The target was a heme utilization protein.

Target sequence: MEATMIRQAAVVLAAVGSVMAAGMAQAASFDGNWSVLLTTSKGNCDKAYRFPVLVSGGRISYAGQSGATAQGGVNPSGQVSARFARGGDTLAASGRVKGDFGMGTWQSPTRECAGSWTAEKR

Starting nanobody, numbered sequentially along the chain: QVQLQESGGGLVQAGGSLRLSCAASGNTSYILRMGWYRQAPGKEREFVAGILSNGDTRYADSVKGRFTISRDNAKNTVYLQMNSLKPEDTAVYYCAVVKLLGPGSVDFDQYWGQGTQVTVSS

Every structure and effect reported here was computed, and none was measured.

## Candidate 1: position 100

Between the starting design, which served as the first template, and its leucine 100 to methionine variant, the better predicted binder was the variant. Both side chains rested against target Met103 from CDR3, and the more flexible methionine may have fitted it more closely. Elsewhere, binder Arg58 lost its salt bridge to target Glu120 and moved against target Arg122. The variant became the template.

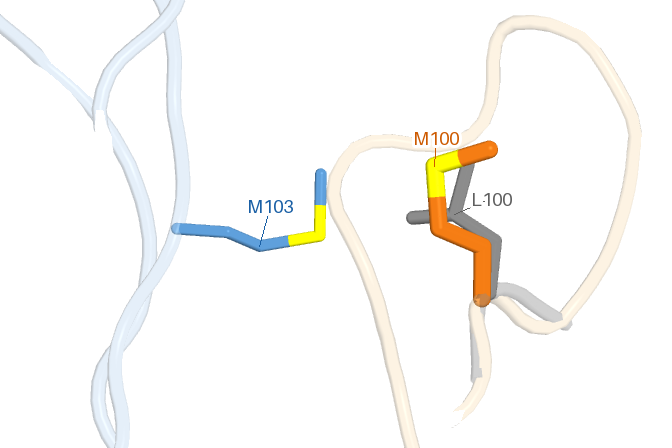
Leucine 100 to methionine beside target Met103, with the old side chain gray, the new one orange and target residues blue. In every panel, a dashed line is a polar contact in that particular model; the text follows the consensus of the predictions, so the two can differ.

## Candidate 2: position 98

Introduced into CDR3, valine 98 to isoleucine was predicted to be roughly neutral for binding. Either residue lay against target Phe101, so the extra carbon apparently added little. Binder Arg58 exchanged a hydrogen bond to the backbone of target Lys121 for one to target Ser35. The template kept Val98.

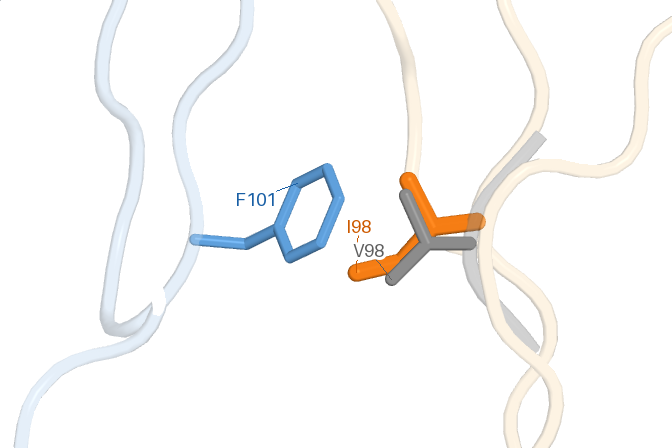
Valine 98 to isoleucine, with target Phe101.

## Candidate 3: position 54

Modeling suggested that, on changing asparagine 54 to aspartate, the binder lost affinity. This CDR2 position only grazed target Leu37 before and after. A negative charge beside a hydrophobic residue may have been costly, but the contacts gave no clear explanation. Asn54 was retained.

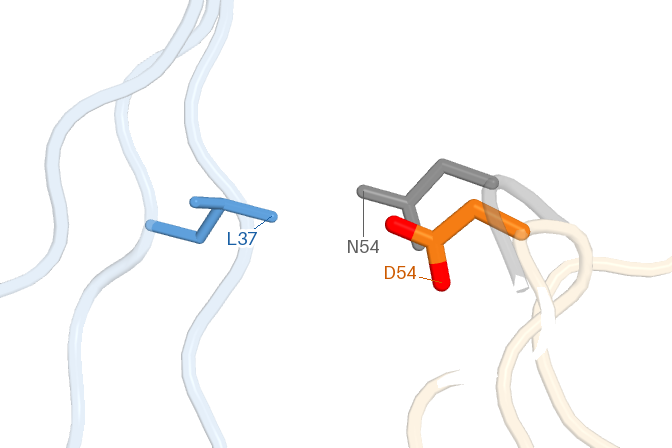
Asparagine 54 to aspartate, with target Leu37.

## Candidate 4: position 32

The predicted affinity of the leucine 32 to tyrosine variant came out far behind that of the template. In CDR1, Leu32 had nestled against target Phe101 and Met103, whereas the variant could not be placed reliably on the target. A rigid ring with a polar tip was probably too bulky for this hydrophobic spot. Leu32 stayed.

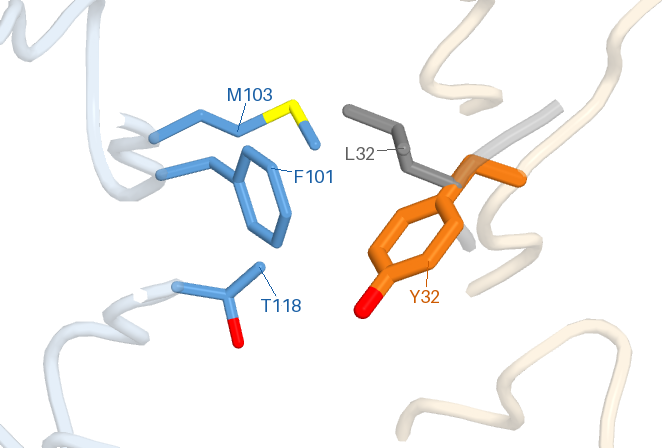
Leucine 32 to tyrosine, with target Phe101, Met103 and Thr118.

## Candidate 5: positions 106 and 108

With the template as the baseline, valine 106 to methionine together with phenylalanine 108 to tryptophan lowered predicted affinity. In CDR3, Val106 had skimmed target Arg96 and Met103, while methionine reached target Gly104 and Thr105. Tryptophan preserved the contacts of Phe108, covering target Arg96 to Lys98 and Phe101 to Met103 and hydrogen bonding, through the backbone, with target Lys98. The contacts did not account for the loss, and neither replacement could be singled out. Both were dropped.

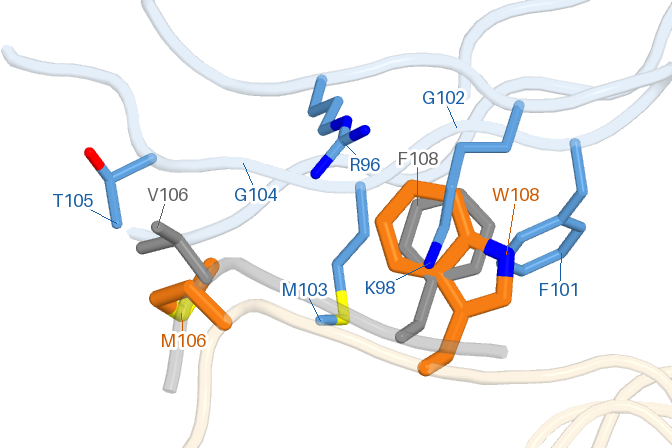
Valine 106 to methionine and phenylalanine 108 to tryptophan, with target Arg96, Lys98 and Phe101 to Thr105.

## Candidate 6: position 58

Changing arginine 58 to threonine was predicted to be unfavorable for binding. From CDR2, Arg58 had lain along target Glu120 and Arg122, despite sharing the latter's charge, and hydrogen bonded to the backbone of target Lys121. Threonine reached only target Glu120, forming a hydrogen bond, and binder Arg33 lost its salt bridge to target Asp100. The shorter, uncharged side chain seemed a poor substitute, and Arg58 was kept.

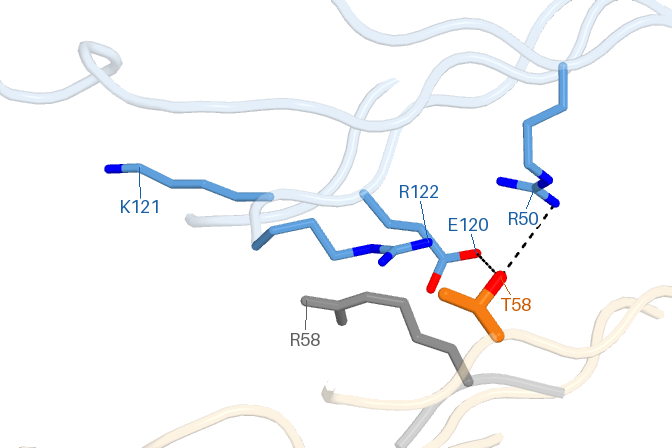
Arginine 58 to threonine, with target Arg50, Glu120, Lys121 and Arg122.

## Candidate 7: positions 56 and 108

Of the template and a variant combining aspartate 56 to isoleucine with phenylalanine 108 to lysine, the template was by far the better predicted binder. No dependable binding geometry emerged. Isoleucine could not reproduce the salt bridge from CDR2 Asp56 to target Arg50, and lysine replaced a well-packed ring with a positive charge near target Arg96 and Lys98. Either could have been responsible, and neither was adopted.

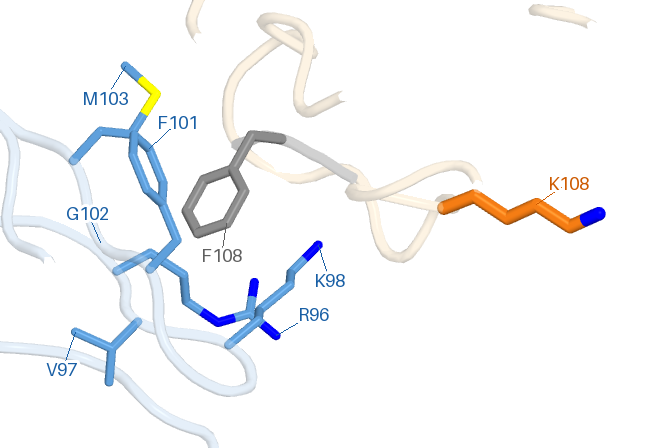
Phenylalanine 108 to lysine, laid onto the template's pose, with target Arg96 to Lys98 and Phe101 to Met103.

## Candidate 8: position 108

On its own, phenylalanine 108 to alanine was a large setback for predicted binding, leaving the binder's placement uncertain. A methyl group could not cover the target surface around Lys98, Phe101 and Met103. Since alanine could in principle make the same backbone hydrogen bond, the ring itself appeared to be the anchor. The template was unchanged.

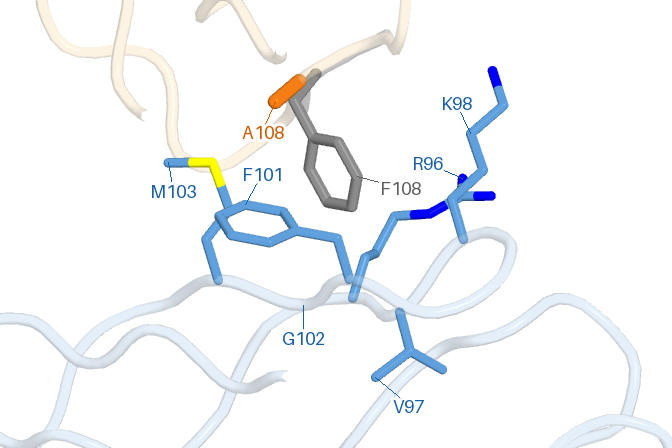
Phenylalanine 108 to alanine, with target Arg96 to Lys98 and Phe101 to Met103.

## Candidate 9: position 58

Modeling indicated that changing arginine 58 to leucine cost the binder affinity. Leucine leaned on target Ser35 and Glu120 but gave up arginine's contacts with target Lys121 and Arg122. A new salt bridge from binder Asp61 to target Arg122 did not make up the difference. Together with the threonine result, this suggested a preference for length and positive charge near target Glu120. Arg58 remained.

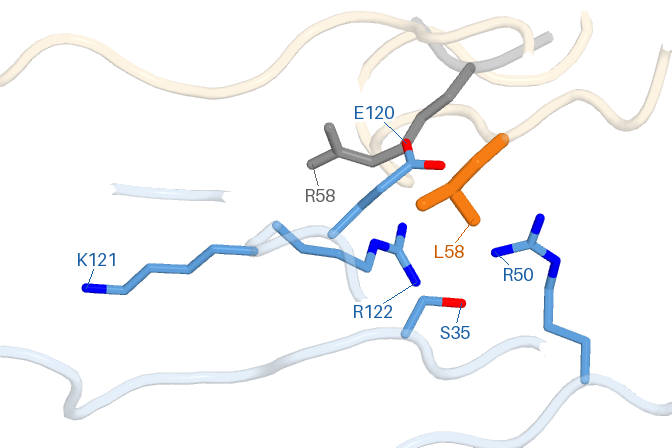
Arginine 58 to leucine, with target Ser35, Arg50, Glu120, Lys121 and Arg122.

## Candidate 10: positions 107 and 108

Set against the template, the variant carrying aspartate 107 to glutamate and phenylalanine 108 to tyrosine fell far behind in predicted affinity. In CDR3, Asp107 had formed salt bridges with target Arg96 and Lys98, but the longer glutamate held only Arg96. Tyrosine hydrogen bonded to the target backbone at Lys98 and Phe101, yet lost the packing against target Arg96 and Val97. These small extensions may have upset a close fit, although their separate effects were unknown. Both were discarded.

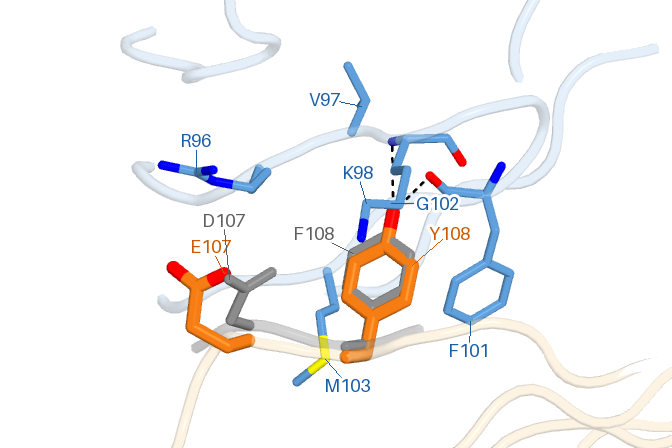
Aspartate 107 to glutamate and phenylalanine 108 to tyrosine, with target Arg96 to Lys98 and Phe101 to Met103.

## Candidate 11: position 53

Relative to the template, serine 53 to tryptophan raised predicted affinity. Ser53 in CDR2 had made no consistent target contact, while the large indole brushed target Thr39 and Thr118, perhaps extending the interface. Binder Arg58 regained its salt bridge to target Glu120, but this had also happened in weaker candidates, so the contacts explained the gain only partly. Trp53 entered the template.

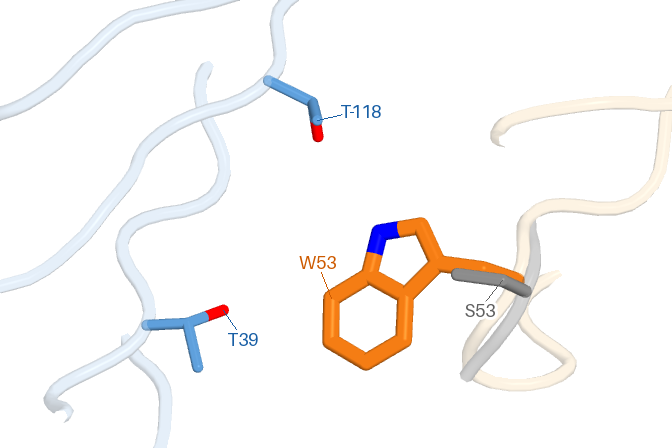
Serine 53 to tryptophan, with target Thr39 and Thr118.

## Candidate 12: position 56

The replacement of aspartate 56 to proline was computed to be strongly unfavorable for binding. The salt bridge to target Arg50 gave way to a nonpolar contact with target Leu37. Binder Leu52 also parted from target Glu120, and binder Arg58 from target Arg122. Proline may therefore have both removed a useful charge and distorted CDR2. Asp56 was retained.

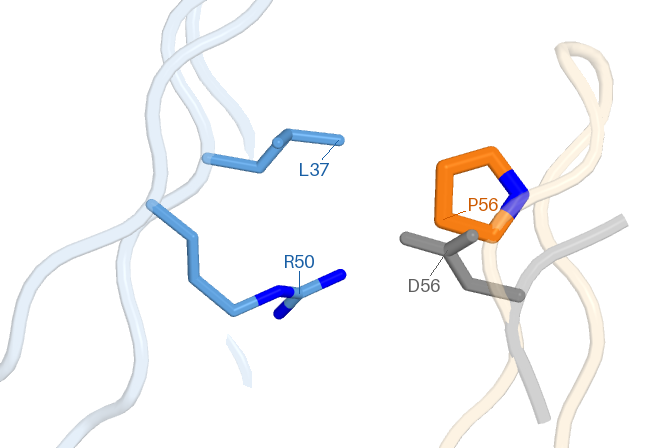
Aspartate 56 to proline, with target Leu37 and Arg50.

## Candidate 13: positions 32 and 109

Between the template and a variant with leucine 32 to tyrosine and aspartate 109 to glutamate, the predictions heavily favored the template. Binder Leu32 had contacted target Phe101 and Met103, and Asp109 in CDR3 had paired with target Lys98, but the variant had no credible bound arrangement. Tyr32 alone had done the same to an earlier template, so little could be inferred about Glu109. Neither was carried forward.

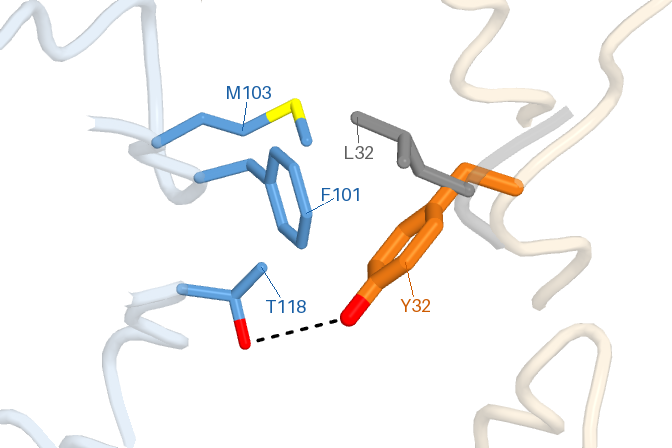
Leucine 32 to tyrosine, with target Phe101, Met103 and Thr118.

## Candidate 14: positions 105 and 106

Introduced together into CDR3, serine 105 to tyrosine and valine 106 to threonine improved predicted binding. Serine had scarcely reached target Met103, whereas tyrosine spread across target Met103, Gly104, Thr105 and Ser116. Threonine gave up valine's packing against target Gly104 and lightly touched target Arg96 and Met103. A flat ring plausibly suited the strand surface left open by the glycine, though the two effects were not separated. Both replacements joined the template.

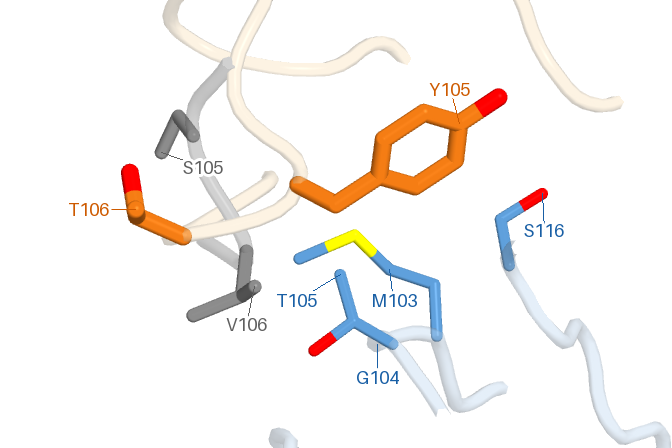
Serine 105 to tyrosine and valine 106 to threonine, with target Met103, Gly104, Thr105 and Ser116.

## Candidate 15: positions 54 and 105

Modeling suggested that, with asparagine 54 to glutamine and tyrosine 105 to glycine, the binder lost much of its affinity. Glutamine stayed peripheral, adding a faint contact with target Thr39 to that with target Leu37. Glycine reduced the tyrosine's broad footprint to a marginal contact with target Met103 and may have loosened CDR3. Loss of the ring seemed the likelier cause, but it was not tested alone. The template stood.

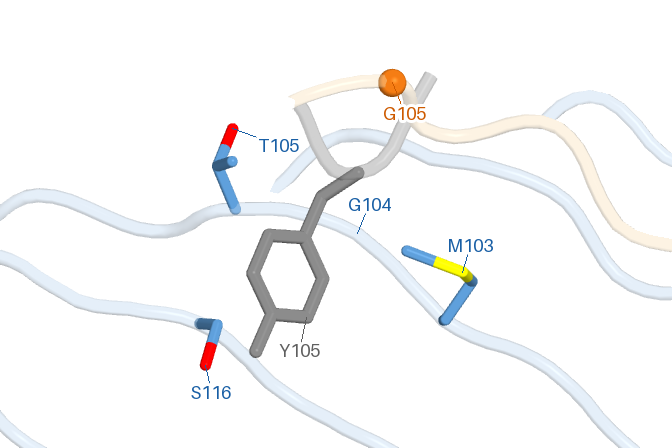
Tyrosine 105 to glycine, with target Met103, Gly104, Thr105 and Ser116.

## Candidate 16: positions 52 and 110

The predicted affinity of the variant with leucine 52 to isoleucine and glutamine 110 to lysine came out far below the template's, and its position on the target was unresolved. Leu52 in CDR2 had pressed against target Phe101 and Glu120, while Gln110 in CDR3 had only grazed target Asp100. Isoleucine's earlier branch may have spoiled the packing, or lysine may have disturbed nearby charge pairs. The causes could not be distinguished, and neither replacement was kept.

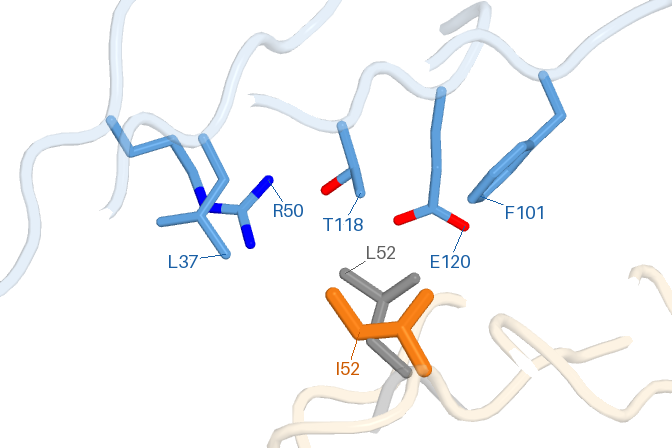
Leucine 52 to isoleucine, with target Leu37, Arg50, Phe101, Thr118 and Glu120.

## Overall result

Candidate 14 was the best design, carrying Trp53, Met100, Tyr105 and Thr106. Its interface was modeled with confidence, and its predicted binding was far better than that of the starting nanobody.

Final sequence: QVQLQESGGGLVQAGGSLRLSCAASGNTSYILRMGWYRQAPGKEREFVAGILWNGDTRYADSVKGRFTISRDNAKNTVYLQMNSLKPEDTAVYYCAVVKMLGPGYTDFDQYWGQGTQVTVSS

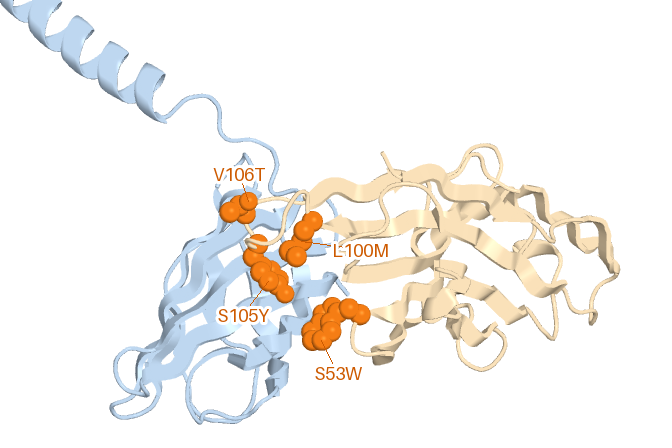
The final complex, with the target pale blue, the binder pale orange and side chains that differ from the start as orange spheres.

The predictions favored a hydrophobic core over target Phe101 and Met103, built from phenylalanine at binder position 108, leucine at 32 and 52, valine or isoleucine at 98, and methionine at 100. They also favored large aromatic residues at its edges: Trp53 near target Thr39 and Thr118, and Tyr105, accompanied by Thr106, over target Met103 to Thr105 and Ser116.

Around that core, the favored designs matched the target's charges. Binder Asp56 met target Arg50, Asp107 met target Arg96 and Lys98, and Asp109 met target Lys98. Binder Arg33 paired with target Asp100 and Glu120, Arg58 paired with target Glu120, and framework Tyr37 hydrogen bonded to target Asp100.

The predictions argued against tyrosine at binder position 32, aspartate at 54, proline at 56, shorter uncharged residues at 58 and removal of the ring at 108. Other substitutions at 52, 107 and 108, and glycine at 105, fared poorly in combinations and were less certain liabilities. Overall, the predictions favored preserving the core and its salt bridges while adding contact at the margins.